# Side-chain changes in a nanobody designed against SdpR

The chosen site on SdpR, a transcriptional repressor from Coriobacteriales, posed a problem of mixed chemistry. Its helices and loops placed hydrophobic side chains close to charged residues and backbone groups, so a binder had to exclude water from nonpolar surface without leaving polar atoms unpaired. All structures and binding effects described here were computed, and none was measured.

Target sequence, possibly a single domain of the protein: MVGDGFKALSDPTRRRILELLGERDMTAGEIGEHFLQNKATLSHHLEVLREAGLVEAERRGRNVLYRLDTTVLQGLISWFLGLTETEASDEG

Starting nanobody (VHH), 116 residues: QLQLVESGGGLVQAGGSLRLSCTASGSGYAMGWFRQGPGKEREFVAVIIVGRGTAYYVDSVKGRFTISRDNAKNTLYLQMNSLKSEDTAVYYCAASLGLFAPFAYWGKGTRVTVSS

Residues were numbered sequentially along each chain, without an antibody numbering scheme. A script chose the changes and applied each trial to the best design so far.

## Trial 1: A30V

Binder Ala30, which had no stable contact with the target, became valine. After A30V, the binder showed a loss in predicted affinity relative to the starting design, and alanine was retained. The variant could not be placed reliably on the target, and the contacts offered no explanation.

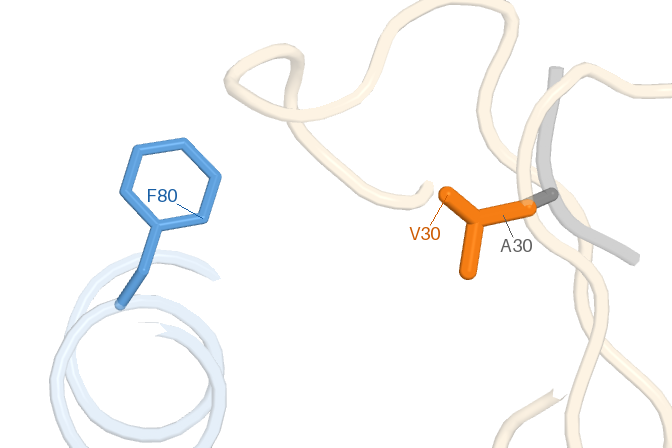
A30V near target Phe80, with the old side chain in gray, the new one in orange and target residues in blue. Only one of the repeated predictions is pictured each time, with dashes for its possible hydrogen bonds; only those that persist from model to model count as bonds in the text.

## Trial 2: F103I

Isoleucine replaced binder Phe103, which rested against target Leu81 and Thr84. The variant underperformed the starting design in modelled binding and was dropped. Its binding mode was uncertain, but hydrophobicity alone seemed insufficient: isoleucine probably lacked the reach and flat face of the ring.

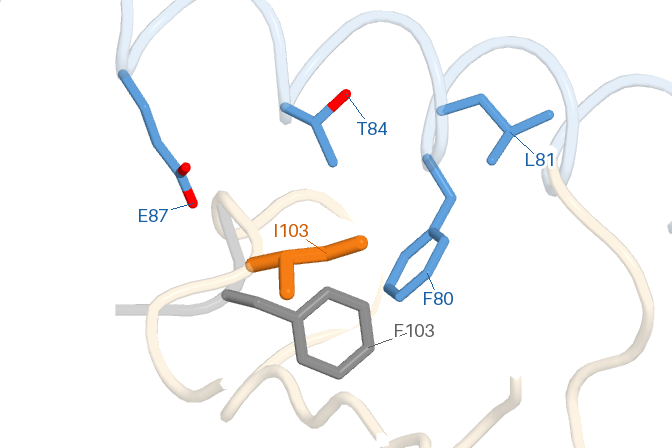
F103I beside target Phe80, Leu81, Thr84 and Glu87.

## Trial 3: A30S/R52L

Binder Ala30, without a steady partner, became serine, and Arg52 became leucine. The arginine had hydrogen-bonded to the backbone of target Leu21 and Gly22, lain along Gly22 to Arg24 and formed a salt bridge with Asp25. Its main chain had also bonded to that of target Glu23.

Predicted affinity declined from that of the starting design, and neither change was kept. No dependable complex emerged. Leucine could not reproduce the polar interactions of the arginine side chain, a plausible cause, although the two changes were not separated.

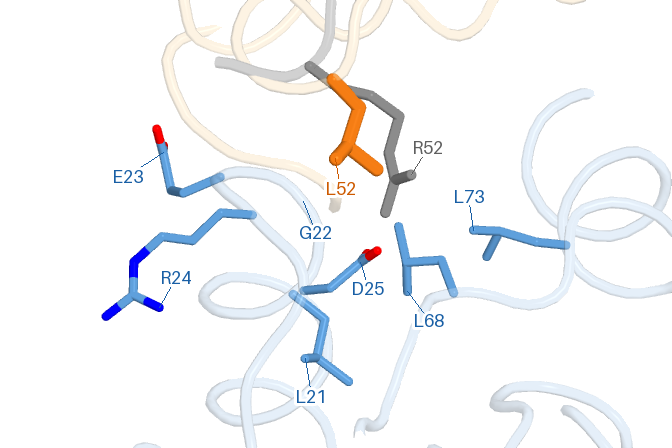
R52L with target Leu21 to Asp25, Leu68 and Leu73.

## Trial 4: R52D

Binder Arg52, the partner of target Asp25 and the preceding backbone, was changed alone to aspartate. R52D brought computed binding down from the starting level and was discarded. The variant's position was unresolved, but a short, negative side chain would probably miss the backbone carbonyls and repel target Asp25.

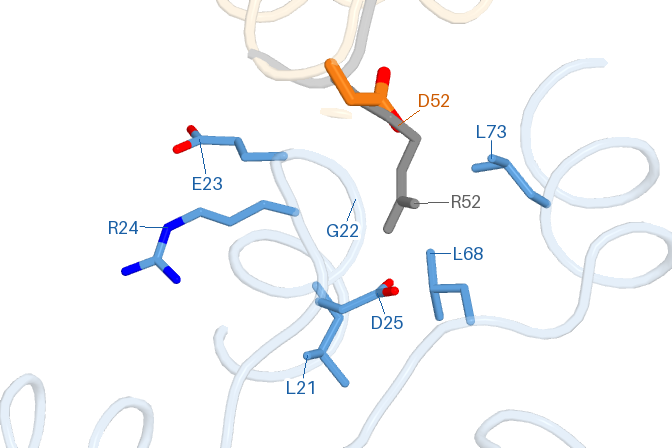
R52D laid onto the earlier design's pose, with target Leu21 to Asp25, Leu68 and Leu73.

## Trial 5: L99Y

Tyrosine replaced binder Leu99, which contacted target Leu18 and Glu19 and hydrogen-bonded to the latter through its main chain. After L99Y, predicted affinity fell below that of the starting design, so leucine stayed. No trustworthy pose was obtained. The longer, rigid phenol may have fitted poorly in a space suited to an aliphatic group.

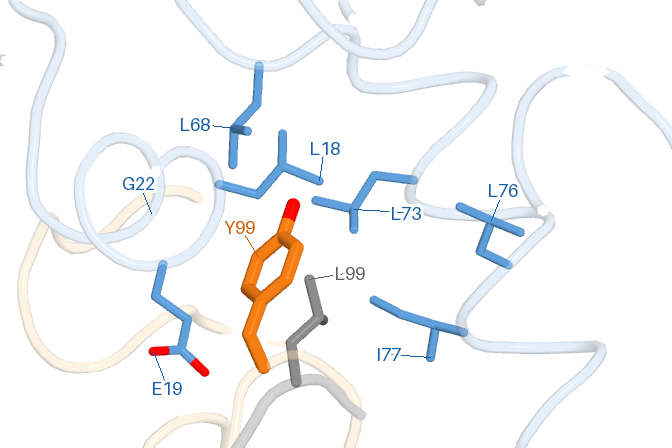
L99Y among target residues including Leu18, Glu19, Leu73 and Ile77.

## Trial 6: P102H

Binder Pro102, which only grazed target Thr84, became histidine. The variant trailed the starting design in modelled binding and was set aside. It had no well-defined placement, and so marginal a contact did not explain the loss. Proline may have helped shape the loop bearing binder Leu99, Phe100 and Phe103.

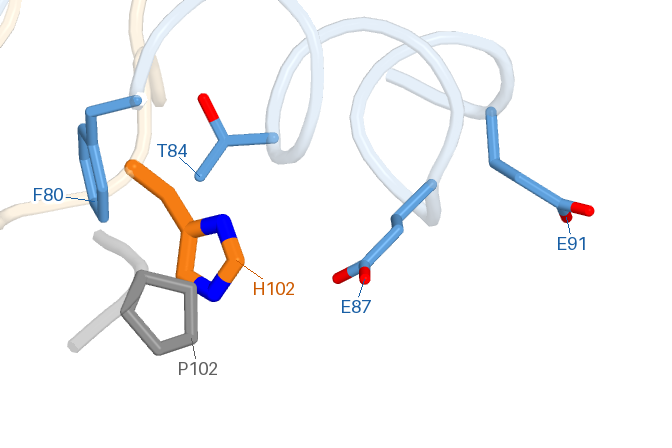
P102H with target Phe80, Thr84, Glu87 and Glu91.

## Trial 7: T54I

Isoleucine replaced binder Thr54, which lay against target Leu73. The affinity prediction was an improvement over the starting design, and T54I was carried forward.

Ile54 touched target Thr70 as well as Leu73. Elsewhere, binder Arg52 gained a hydrogen bond to the backbone of target Leu68, and the backbone of binder Ala55 gained one to target Gln74. Exchanging a hydroxyl for additional hydrocarbon while keeping a branched shape probably suited this largely nonpolar patch.

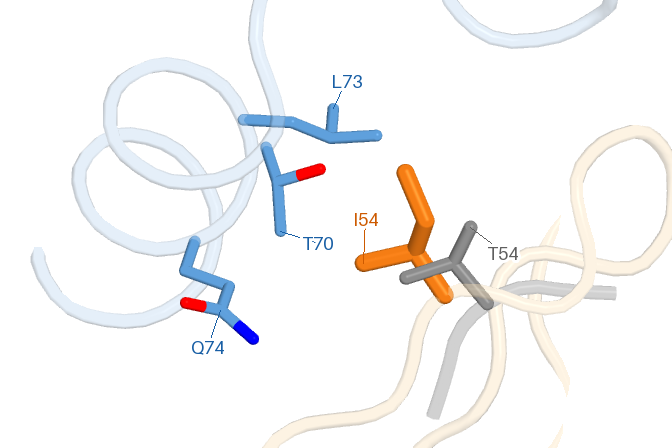
T54I beside target Thr70, Leu73 and Gln74.

## Trial 8: P102Y

Binder Pro102, now lightly brushing target Phe80, became tyrosine. P102Y sent predicted binding far below that of the best design so far and was rejected. The complex could not be modelled with confidence. As with histidine, losing proline's backbone constraint or adding a bulky ring may have disturbed the loop.

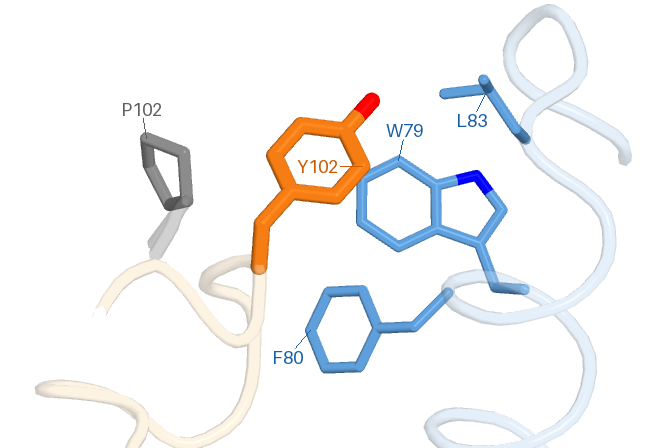
P102Y near target Trp79, Phe80 and Leu83.

## Trial 9: Y29F

Phenylalanine replaced binder Tyr29, which leaned on target Glu19 and Glu23 and hydrogen-bonded to the Glu19 backbone. After Y29F, the binder showed a large loss in predicted affinity relative to the T54I design, and tyrosine was retained. No reliable pose remained. Because only the hydroxyl had been removed, its hydrogen bond was probably an important anchor.

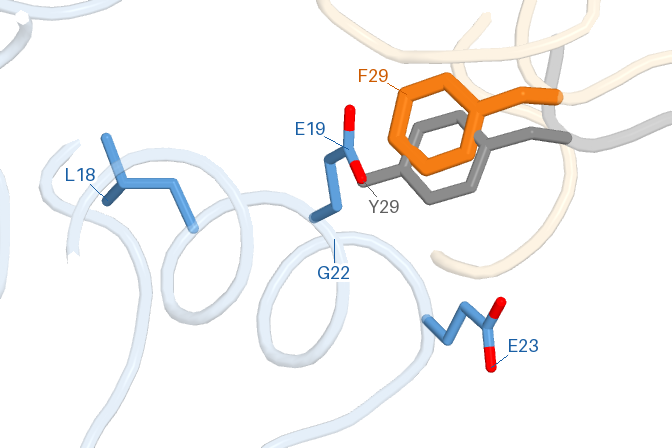
Y29F with target Leu18, Glu19, Gly22 and Glu23.

## Trial 10: F100A

Binder Phe100, nestled among target Leu9, Arg15, Leu18 and Glu19, became alanine. In computed binding, the variant greatly underperformed the best design so far and was dropped. Its placement was uncertain. A methyl group presumably left bare the leucines and the aliphatic parts of the charged residues that the ring had covered.

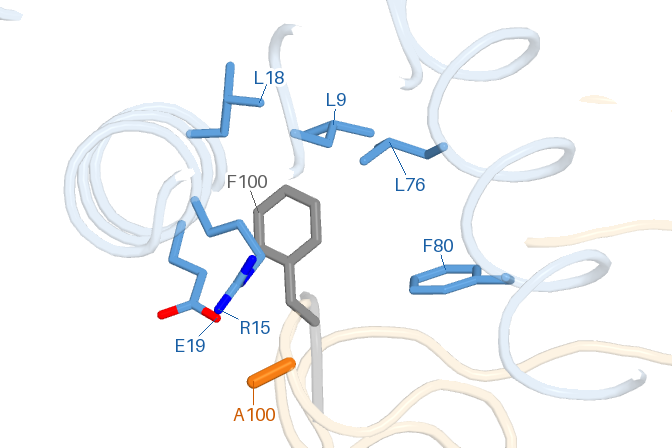
F100A among target Leu9, Arg15, Leu18, Glu19, Leu76 and Phe80.

## Trial 11: Y29R/L99K

Arginine replaced binder Tyr29, the neighbor of target Glu19 and Glu23, and lysine replaced binder Leu99, which now touched target Leu18, Glu19 and Leu73. Predicted affinity declined steeply from that of the best design so far, and both changes were discarded.

No convincing complex was found. Positive charge near the target's glutamates apparently did not compensate for losing the phenol and the leucine's nonpolar packing, though each change's share was unknown.

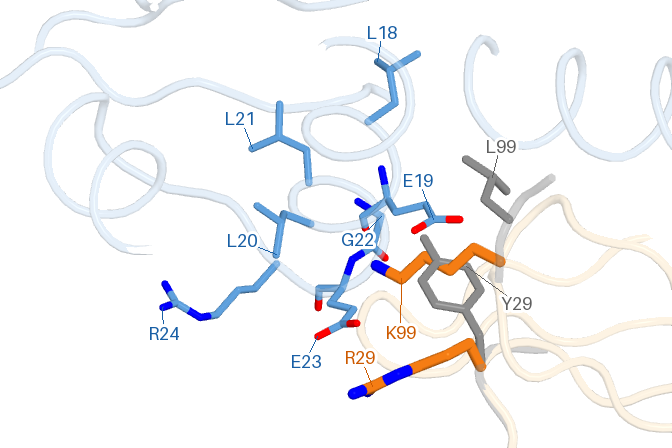
Y29R/L99K laid onto the earlier design's pose, with target Leu18 to Arg24.

## Trial 12: Y29G

Binder Tyr29, still bonded to the target's Glu19 backbone and resting on Glu19 and Glu23, became glycine. Y29G drove modelled binding sharply down against the T54I design and was not kept. The variant lacked a clear binding mode, consistent with the loss of both ring and hydroxyl and perhaps with a looser loop.

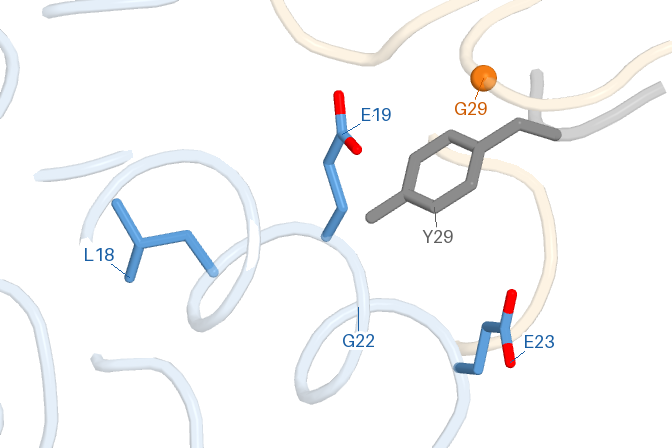
Y29G beside target Leu18, Glu19, Gly22 and Glu23.

## Trial 13: I54S

Serine replaced binder Ile54, which contacted target Thr70 and Leu73. After I54S, the binder lost predicted affinity relative to the best design so far, so isoleucine stayed. Although the variant's pose was unresolved, both serine and threonine had now fared worse than isoleucine, suggesting a preference for nonpolar bulk.

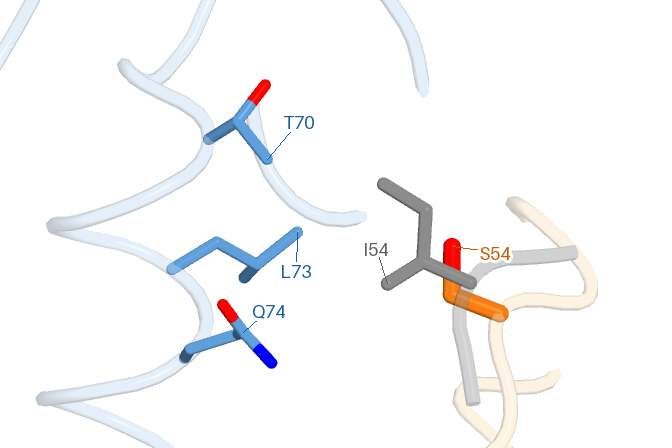
I54S with target Thr70, Leu73 and Gln74.

## Trial 14: Y56L

Leucine replaced binder Tyr56, which stretched across target Gln74, Ile77, Ser78 and Leu81 and hydrogen-bonded to Ser78. The variant outperformed the best design so far in predicted binding, and Y56L joined T54I.

The binder shifted, with Leu56 against target Thr70, Leu73, Gln74 and Ile77. Binder Tyr29 and Ile49 reached target Gly22, which also formed a main-chain hydrogen bond with binder Arg52. Meanwhile, Ile49 left target Ile77, and Arg52 lost its bonds to the backbone of target Leu21 and Leu68. The smaller side chain may have allowed a better overall fit that outweighed the lost hydrogen bonds.

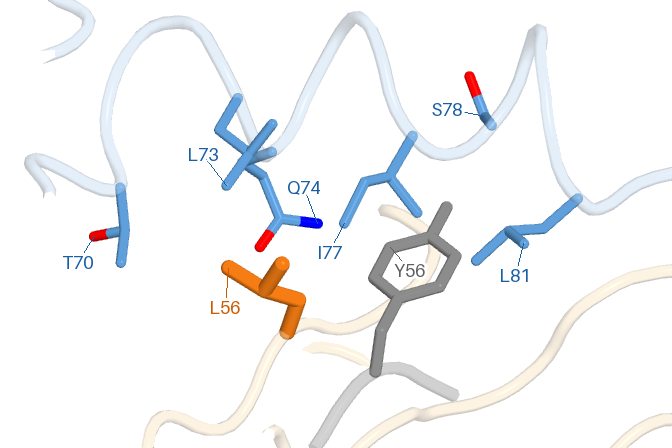
Y56L along target Thr70, Leu73, Gln74, Ile77, Ser78 and Leu81.

## Trial 15: A55T

Binder Ala55, by this stage without a persistent target contact, became threonine. Computed affinity declined from that of the T54I/Y56L design, and alanine was retained. The Thr55 backbone hydrogen-bonded to target Gln74, but the binder moved and its Ile54 lost contact with target Leu68. That displacement may have cost more than the bond supplied.

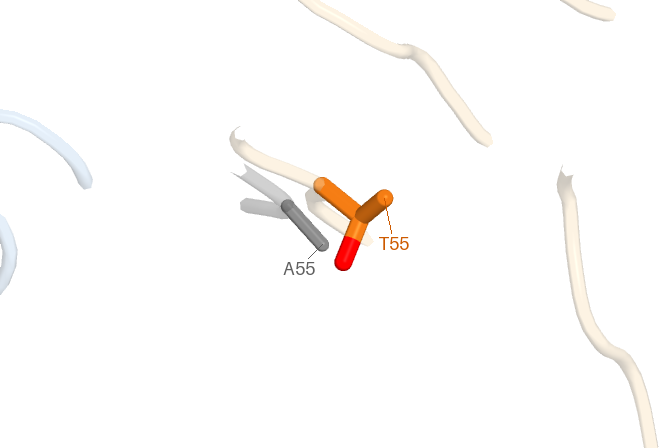
A55T, with no target residue close enough to be drawn.

## Trial 16: A30L/I49L

Binder Ala30, which had no steady partner, and Ile49, which touched target Gly22, both became leucine. A30L/I49L raised predicted binding above that of the best design so far, and both changes were carried forward.

In a shifted pose, Leu30 reached target Ile77, and Leu49 contacted target Leu73 as well as Gly22. Binder Arg52 regained side-chain bonds to the backbone of target Leu21 and Gly22, but lost its main-chain bond to Gly22 and its packing against Glu23. Binder Ile54 met target Gln74, while binder Tyr29 left target Gly22. Fuller coverage of the hydrophobic helix face probably helped, but neither leucine could be credited alone.

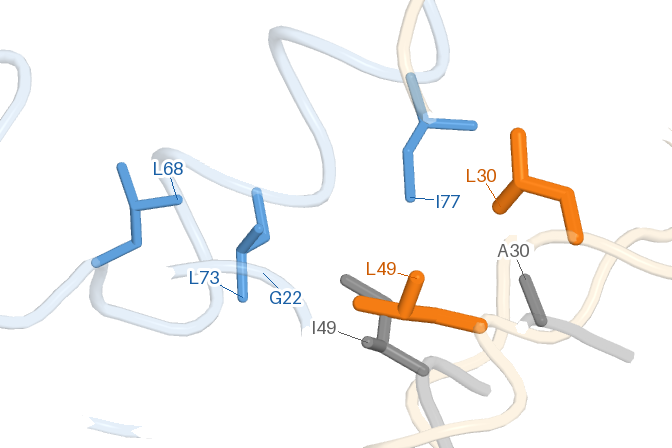
A30L/I49L with target Gly22, Leu68, Leu73 and Ile77.

## Trial 17: G51A

Alanine replaced binder Gly51, which scarcely reached target Glu23. After G51A, the binder gained predicted affinity over the best design so far, and the change was kept. Ala51 rested against target Glu23. Its methyl group probably added contact surface and may also have restrained the loop.

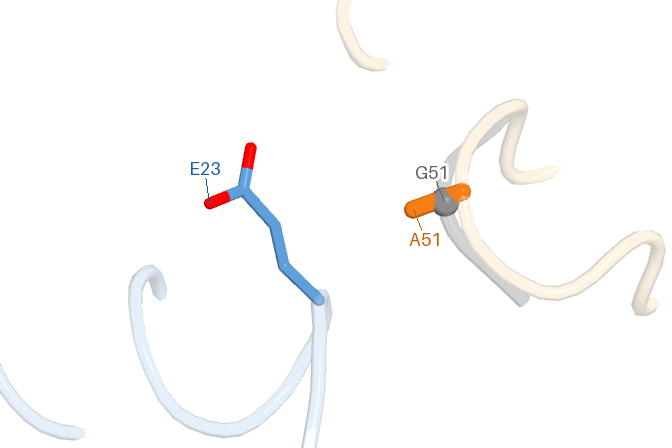
G51A beside target Glu23.

## The design carrying A30L/I49L/G51A/T54I/Y56L

The design from trial 17 was the best overall, with a confidently modelled interface and predicted binding far better than at the start.

Final sequence: QLQLVESGGGLVQAGGSLRLSCTASGSGYLMGWFRQGPGKEREFVAVILVARGIALYVDSVKGRFTISRDNAKNTLYLQMNSLKSEDTAVYYCAASLGLFAPFAYWGKGTRVTVSS

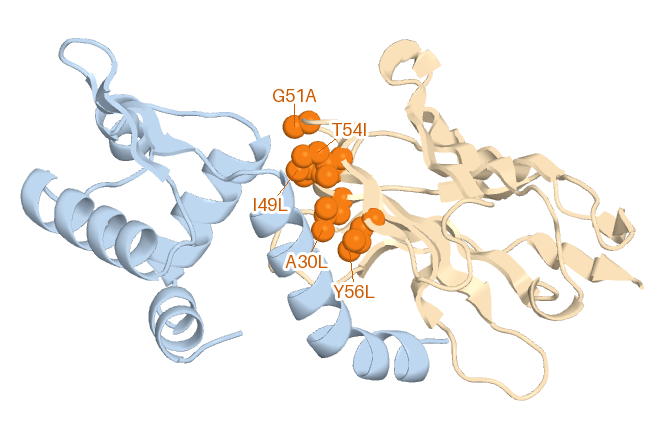
The whole final complex, with the target in pale blue, the binder in pale orange and side chains that differ from the start as orange spheres.

## What the predictions favored

Along the target's polar stretch from Glu19 to Asp25, the predictions favored specific hydrogen-bond donors. Binder Tyr29 offered a hydroxyl to the target backbone, and binder Arg52 combined backbone bonds with a salt bridge to target Asp25. Alanine was preferred to glycine at binder position 51.

Around target Leu18 and Leu81, they favored an aliphatic leucine at binder position 99 and aromatic rings at 100 and 103, with proline at 102. Binder Phe34 and Phe44 also met target Leu81 but were never varied. Along the target helix from Thr70 to Ser78, they favored medium-sized aliphatic side chains on the binder: Ile54, Leu56 and the jointly introduced Leu30 and Leu49.

The predictions argued against removing the binder's Tyr29 hydroxyl, reversing the charge at 52, losing the rings at 100 or 103, or placing aromatic side chains at 99 or 102. They also disfavored valine at 30, small polar residues at 54, threonine at 55, and the paired positive charges at 29 and 99, despite the nearby target glutamates.